Client: The target is a stress-response A/B barrel domain-containing protein: MLRHIVLISFKAEATAAQRDAWRVAVTDMCETSSEVLSFTLGDNIGRGPNHQDSALVADFRDVAAFRRYIASAAHLEYVENHARHVVETIAAIQHEH

The starting minibinder is: SNVSDAALGDMSPSFLAALIEELYEVVEDFKREVTDDSDDAREERREERNYADVLRRAATASGDPEALRRYERLAAALNS

Structure prediction before any mutation:
Amino acid sequence: MLRHIVLISFKAEATAAQRDAWRVAVTDMCETSSEVLSFTLGDNIGRGPNHQDSALVADFRDVAAFRRYIASAAHLEYVENHARHVVETIAAIQHEH
Amino acid sequence: SNVSDAALGDMSPSFLAALIEELYEVVEDFKREVTDDSDDAREERREERNYADVLRRAATASGDPEALRRYERLAAALNS
């Protein structure tokens, strides 16, 4: 199985409402996707200087499943309607699990 | 569905770069030769063209000429 881990920090101008909408949109996208086997989404509660704002951990069957998820209409709509407004930085890693 | 030019312009450099890399990997998988003329195969080819267009526009919006040259090499390989 493939584990995809994403850390993001929000734009300074992203409002609380936009950040909440983003959390709802990510959750809904992952819950309804046939390619996402399991996921967690959580806000940072740490105070370290390198701590980002939110983390998504999502599991896929393999890289092909991940690529279908990235290319999906739901993912592109999430980008169009939500991520464009709130994401300042993004880092990701994938490993076999 | 599609990602608008306005959305590409709104994206931070970090997010746009990540999107370009993810889309590049998706478009690269389109190298598979398709001989099937079913409705499903025709729809798949339309979707492939749409994602290739999003990648091209994202590379252009990045302002990075290397990203656009990389796309152009991929596009040429897909048509060879």
């Amino acid at each position: 199985m493939l584990r995809h881990i994403v850390l993001i920090s929000f734009k300074a101008e992203a409002t609380a409402a936009q950040r909440d909408a983003w959390r709802v949109a990510v959750t809904d996208m992952c819950e309804t996707s046939s390619e996402v086997l399991s996921f967690t989404l959580g806000d940072n509660i740490g105070r370290g200087p390198n701590h980002q704002d939110s983390a998504l951990v999502a599991d896929f069957r393999d890289v092909a499943a991940f690529r279908r998820y990235i290319a999906s209409a739901a993912h592109l709509e999430y980008v169009e309607n939500h991520a464009r407004h709130v994401v300042e930085t993004i880092a990701a890693i994938q490993h076999e699990h | 569905s599609n990602v608008s030019d306005a959305a590409l312009g709104d994206m931070s450099p970090s997010f746009l770069a990540a999107l370009i890399e993810e889309l590049y990997e998706v478009v690269e998988d389109f190298k598979r030769e398709v001989t099937d003329d079913s409705d499903d195969a025709r729809e798949e080819r339309r979707e492939e063209r749409n994602y290739a267009d999003v990648l091209r526009r994202a590379a252009t919006a990045s302002g990075d000429p290397e990203a656009l040259r990389r796309y152009e090499r991929l596009a040429a390989a897909l048509n060879s």

Consultant: All structures and binding effects discussed here are predicted by a model, and none is an experimental finding.

Client: What happens with Arg49→Gly, Tyr51→Phe and Ala52→Gly together in the binder's third helix?

Consultant: A large predicted loss. Tyr51 originally rests against target Ala71 and Leu76 and hydrogen-bonds to the Ala71 backbone, while the other two make no steady contact. The variant cannot be placed reliably on the target. Phenylalanine lacks the hydroxyl and glycines may loosen the helix, but these effects cannot be separated.

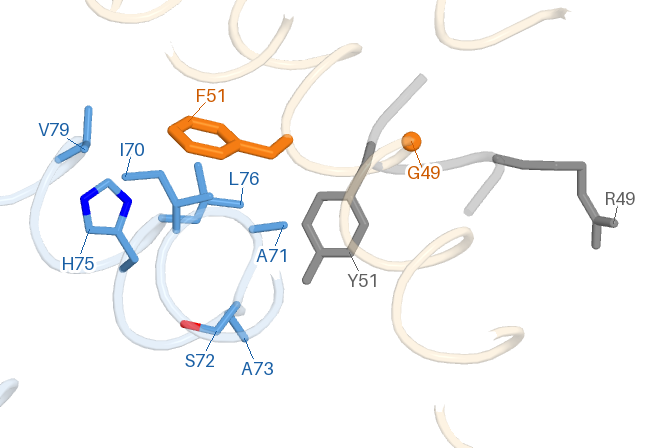
Binder Tyr51→Phe and Arg49→Gly near target Ala71 and Leu76, with old side chains gray, new ones orange and target residues blue. Dashes in these pictures mark polar contacts in a single prediction; the description keeps to bonds found in a majority of the models.

Client: What about Asp10→Val in the first helix?

Consultant: That design is far less likely to bind, by the model. Asp10 has a salt bridge with target Arg84 and a backbone hydrogen bond to target Lys11. With valine, no convincing complex emerges. Valine cannot pair with the arginine's charge, though that need not be the cause.

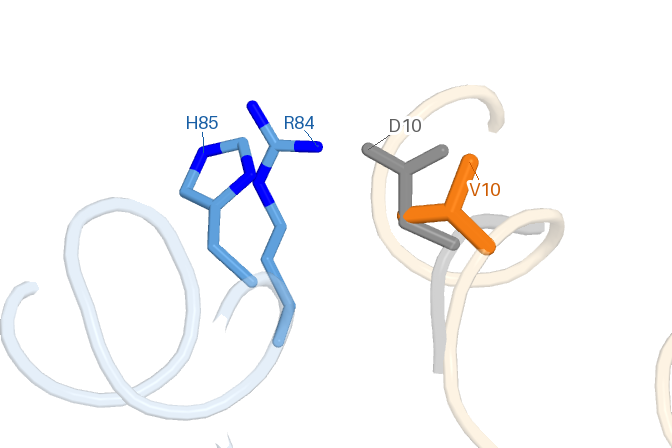
Binder Asp10→Val near target Arg84 and His85.

Client: And Phe15→Asp in the second helix?

Consultant: It is predicted to be severely damaging, so the start remains the working design. Phe15 lies against target Val79, Ala83, Val87 and Ile90, whereas the aspartate variant has no dependable placement. Burying a charge in this hydrophobic patch is probably costly.

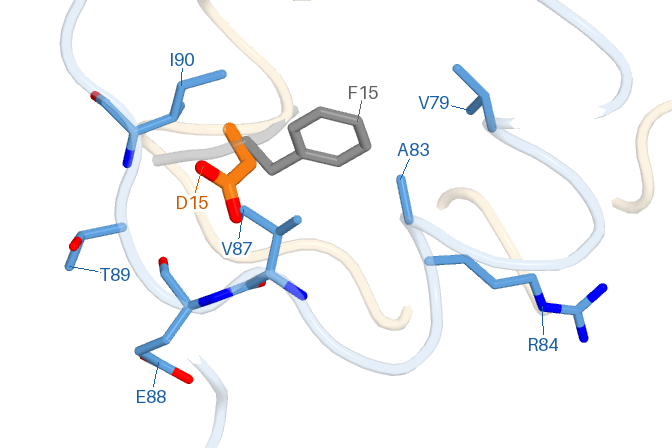
Binder Phe15→Asp, laid onto the earlier pose, near target Val79, Ala83, Val87 and Ile90.

Client: How does Phe15→Leu fare?

Consultant: It brings a predicted gain and becomes the working design. Leucine keeps target Ala83 and Val87 but gives up Val79 and Ile90. Binder Ser14 now meets target Thr89, and binder Arg32 approaches the like-charged target Arg67. Staying hydrophobic plausibly suits the patch, but these contacts do not clearly explain the gain.

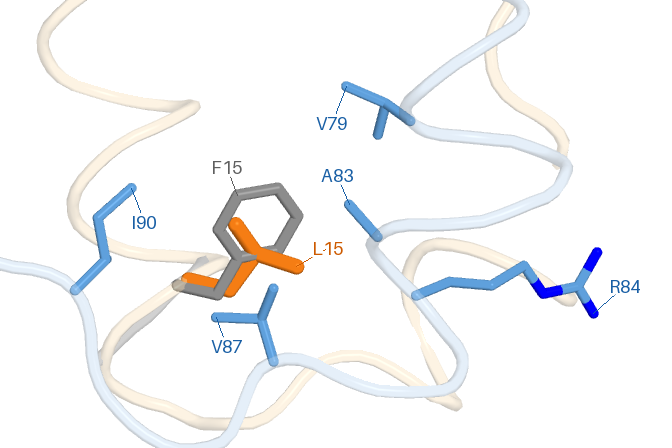
Binder Phe15→Leu near target Ala83 and Val87.

Client: What does Ser14→Arg do, one position earlier?

Consultant: The result is a predicted loss, and serine stays. Both residues touch target Thr89, but arginine drops the hydrogen bond to the backbone of target Ile90. That bond may matter in this particular pose, as the loss comes despite binder Arg32 moving away from target Arg67.

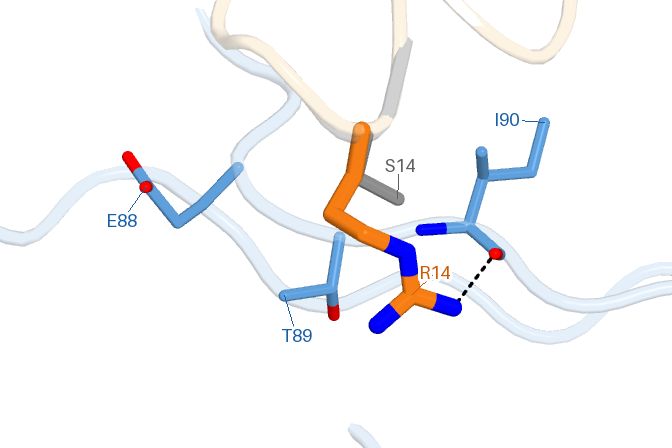
Binder Ser14→Arg near target Glu88, Thr89 and Ile90.

Client: And Asp10→Pro?

Consultant: A large predicted gain, making this the working design. Proline gives up the salt bridge to target Arg84 and only grazes Lys11, and the binder shifts. Its Leu15, Leu19 and Tyr51 gain contacts with target Ile90, Val79 and His75 respectively, while its N-terminal loop loses contacts with target Ala73, Leu76 and Glu80.

The salt bridge is thus dispensable here. Proline's constrained backbone may favor a better-packed arrangement that valine does not.

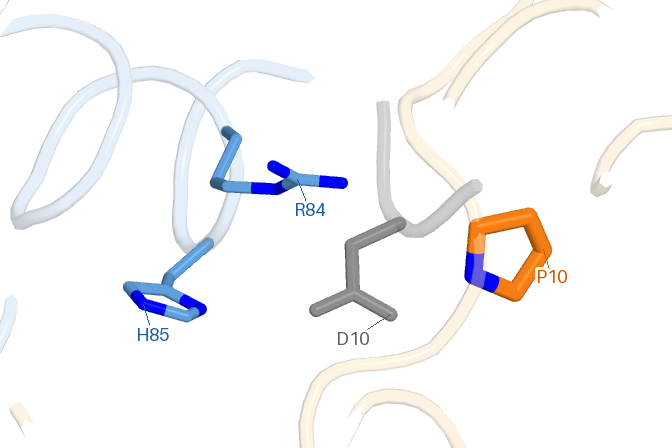
Binder Asp10→Pro near target Arg84 and His85.

Client: What comes of Val54→Arg in the third helix?

Consultant: Binding becomes much less likely, by the model, so valine stays. It sits against target Leu76 and Glu80, and arginine retains only Leu76. Among other rearrangements, binder Val26 leaves target Ile70, binder Tyr51 leaves target His75, and binder Arg45 nears the like-charged target Arg67. A long, charged side chain seems to fit poorly, even beside a glutamate.

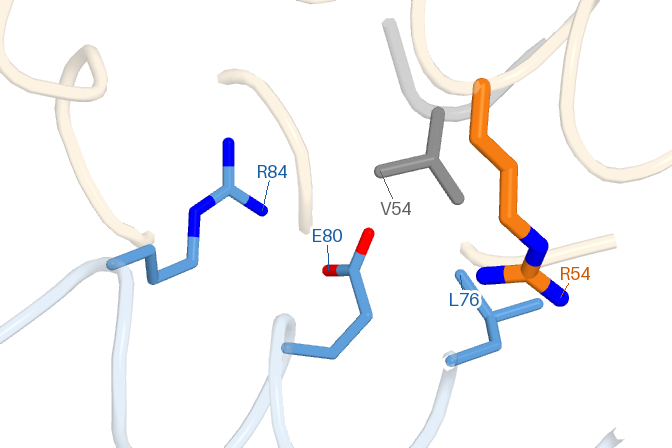
Binder Val54→Arg near target Leu76, Glu80 and Arg84.

Client: And Asn50→Asp, a turn earlier?

Consultant: It is predicted to be tolerated, with no real change, and is not kept. Either residue merely brushes target Leu76, so the added charge probably has little to act on.

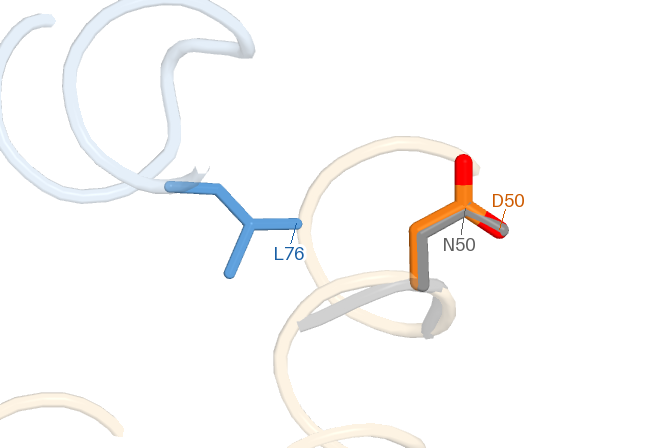
Binder Asn50→Asp near target Leu76.

Client: What about Val26→Gln in the second helix?

Consultant: The predicted loss is large, and the mutation is dropped. Valine contacts target Arg67 and Ile70. Glutamine keeps Arg67 but trades Ile70 for Ala71, while binder Leu8 picks up target Arg84. The likely cost is the nonpolar fit against Ile70, a contact also lost with Val54→Arg.

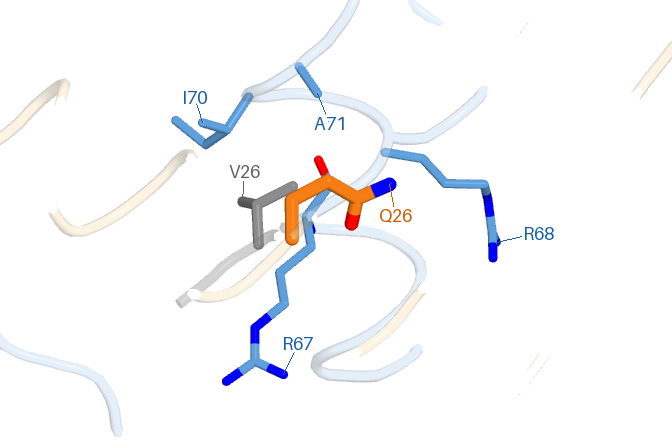
Binder Val26→Gln near target Arg67, Ile70 and Ala71.

Client: How does Ser14→Arg fare with Pro10 in place?

Consultant: Here it is predicted to be advantageous, and it joins the working design. Arginine again keeps target Thr89 and loses the bond to Ile90. Binder Ser12 also loses its bond to the target Val87 backbone, and binder Leu19 leaves target Val79. These losses do not explain a gain, but the reversal suggests that the mutation's effect depends on the pose around it.

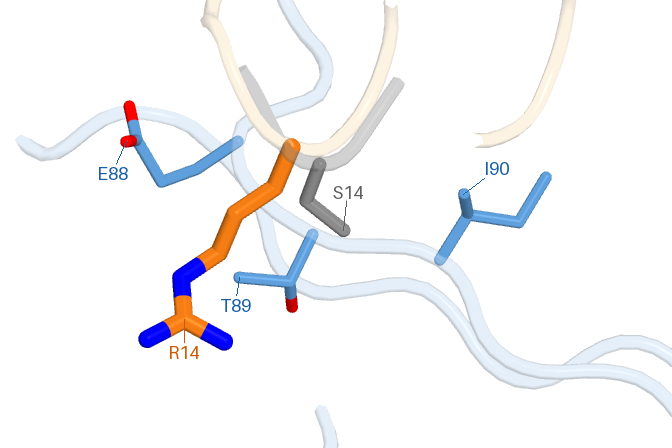
Binder Ser14→Arg beside target Glu88, Thr89 and Ile90.

Client: What if Met11→Phe, Leu15→Phe and Asn50→Thr come together?

Consultant: That design is about equally likely to bind, by the model, and is set aside. Phe11, in the loop after the first helix, keeps methionine's contact with target Arg84 and adds Val79. Position 15 still meets target Ala83, Val87 and Ile90, and position 50 still skims Leu76. A salt bridge from binder Arg57 to target Glu80 disappears, perhaps offsetting the added packing.

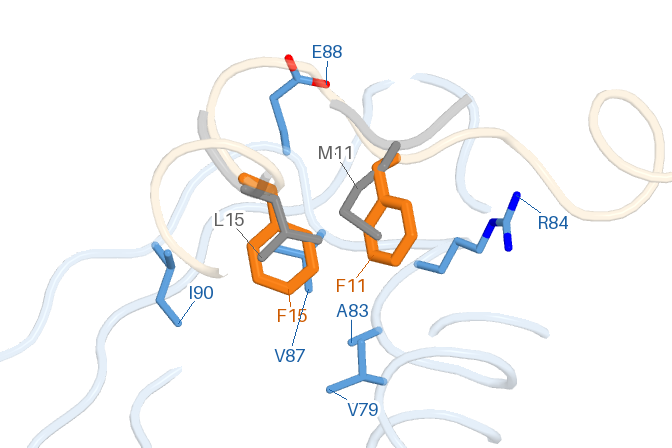
Binder Leu15→Phe and Met11→Phe near target Val79, Ala83, Arg84 and Ile90.

Client: And Leu15→Phe alone?

Consultant: No appreciable change is predicted, so leucine stays. Both side chains cover target Ala83, Val87 and Ile90. Binder Ser12 gains a hydrogen bond to target Glu88, while binder Arg57 loses its bridge to target Glu80. In this setting, the patch appears to accept either hydrophobe.

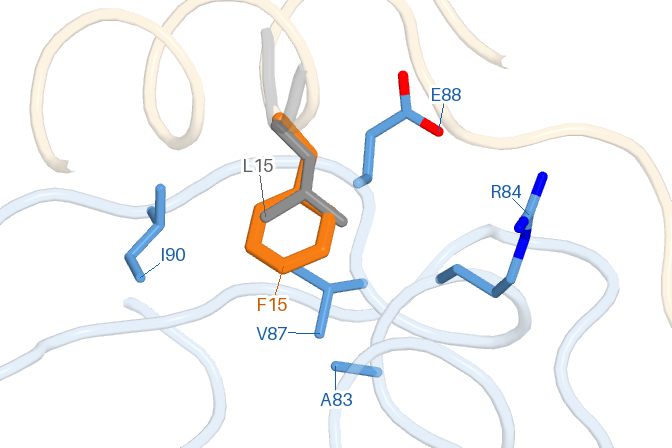
Binder Leu15→Phe near target Ala83, Val87 and Ile90.

Client: What about combining Pro10→Asp, Leu15→Phe and Ala67→Val?

Consultant: Together they give a predicted gain, and all three enter the working design. Asp10 retains the backbone hydrogen bond to target Lys11 that proline has by now, and restores the salt bridge to Arg84. Phe15 keeps leucine's partners and adds a backbone-to-backbone bond with target Glu88. Position 67, in the fourth helix, has no steady contact either way.

Binder Ser1 and Val3 also engage target Glu80, and binder Ala7 bonds to target Arg84, while binder Leu8 and Arg57 release target His85 and Glu80. Leu15→Phe alone is neutral, so the gain seems to need at least one companion, but no single mutation can take the credit.

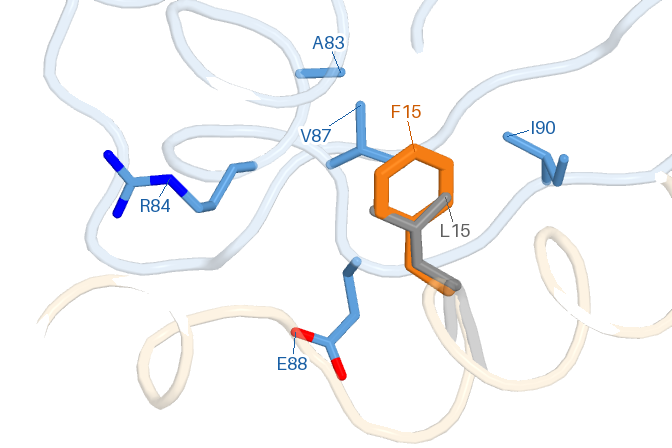
Binder Leu15→Phe near target Ala83, Val87, Glu88 and Ile90.

Client: What does Glu47→Asp do in the third helix?

Consultant: It is predicted to be neutral and is not carried forward. Both acids lean on target Ala71, so the extra length appears unnecessary.

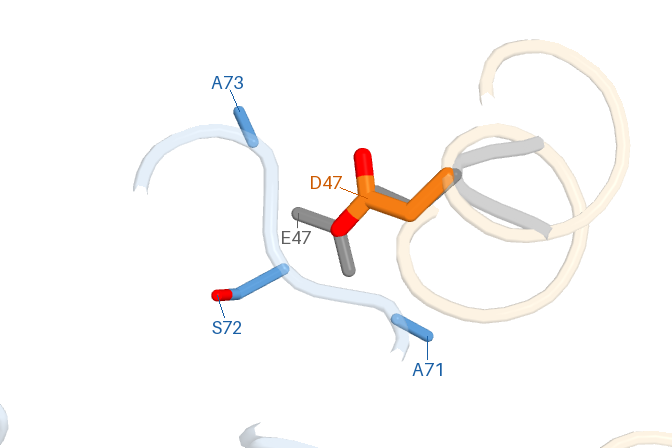
Binder Glu47→Asp near target Ala71, Ser72 and Ala73.

Client: And its neighbor, Glu48→Val?

Consultant: Neither a gain nor a loss is predicted, and glutamate stays. Both residues hardly reach target Ala71, which may be why such different chemistry matters so little.

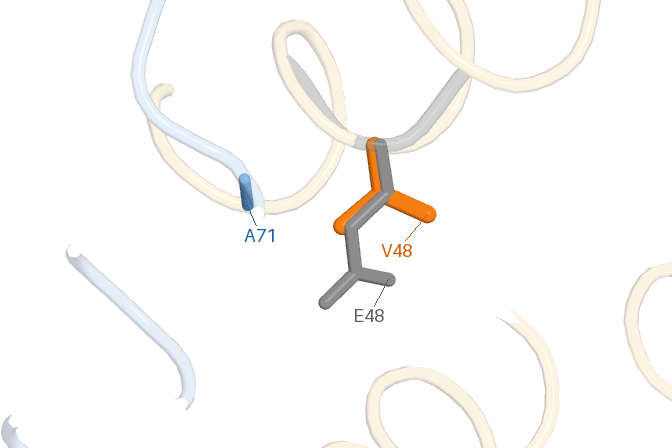
Binder Glu48→Val near target Ala71.

Client: How about Ser12→Asp, in the loop before the second helix?

Consultant: It is predicted to be tolerated, without benefit, so serine stays. Aspartate still touches target Glu88, but loses serine's hydrogen bonds to it and brings a like charge close. Binder Phe30 also leaves target Arg67. A new salt bridge from binder Arg14 to target Glu88 may compensate.

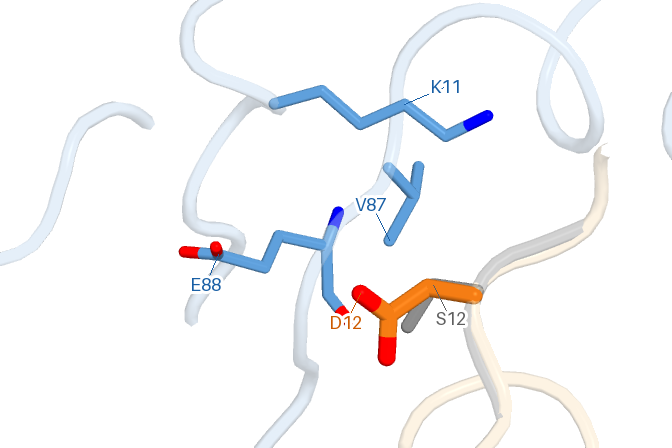
Binder Ser12→Asp near target Lys11, Val87 and Glu88.

Client: Which design is best overall?

Consultant: The one formed by adding Pro10→Asp, Leu15→Phe and Ala67→Val: SNVSDAALGDMSPRFLAALIEELYEVVEDFKREVTDDSDDAREERREERNYADVLRRAATASGDPEVLRRYERLAAALNS

It has a confidently modelled interface and a large predicted gain over the start. Because positions 10 and 15 revert, only Ser14→Arg and Ala67→Val distinguish it, and no design tests either alone on the starting sequence.

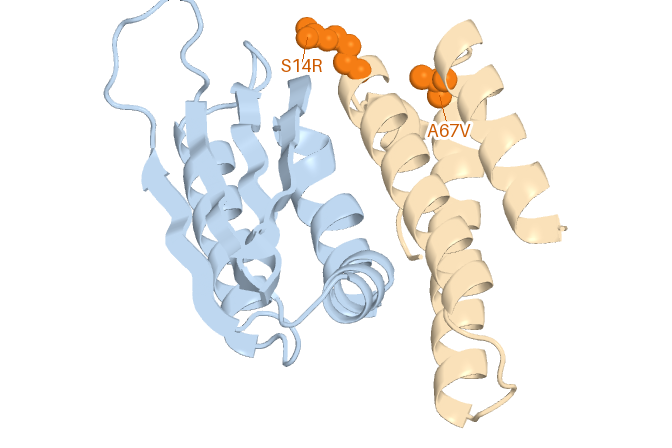
The final complex, with the target pale blue, the binder pale orange and the side chains that differ from the start as orange spheres.

Client: What does this target want from a binder?

Consultant: The predictions favor a hydrophobic center: phenylalanine or leucine at binder position 15 against target Ala83, Val87 and Ile90, and compact valines at 26 and 54 against target Ile70 and Leu76 respectively. Binder Tyr51 covers target Ile70, His75 and Leu76, though it is never mutated alone.

Around that center, the best design pairs its Asp29 and Glu44 with target Arg67, Asp10 with target Arg84, and Ser12 with target Glu88. Proline can also serve at binder position 10, and arginine at 14 helps or hurts depending on context. Positions 12, 47, 48 and 50 tolerate the substitutions tried.

The predictions argue against aspartate at 15, glutamine at 26 and arginine at 54, all polar replacements at nonpolar contacts. They also disfavor valine at 10, and glycines in the third helix combined with removal of the Tyr51 hydroxyl.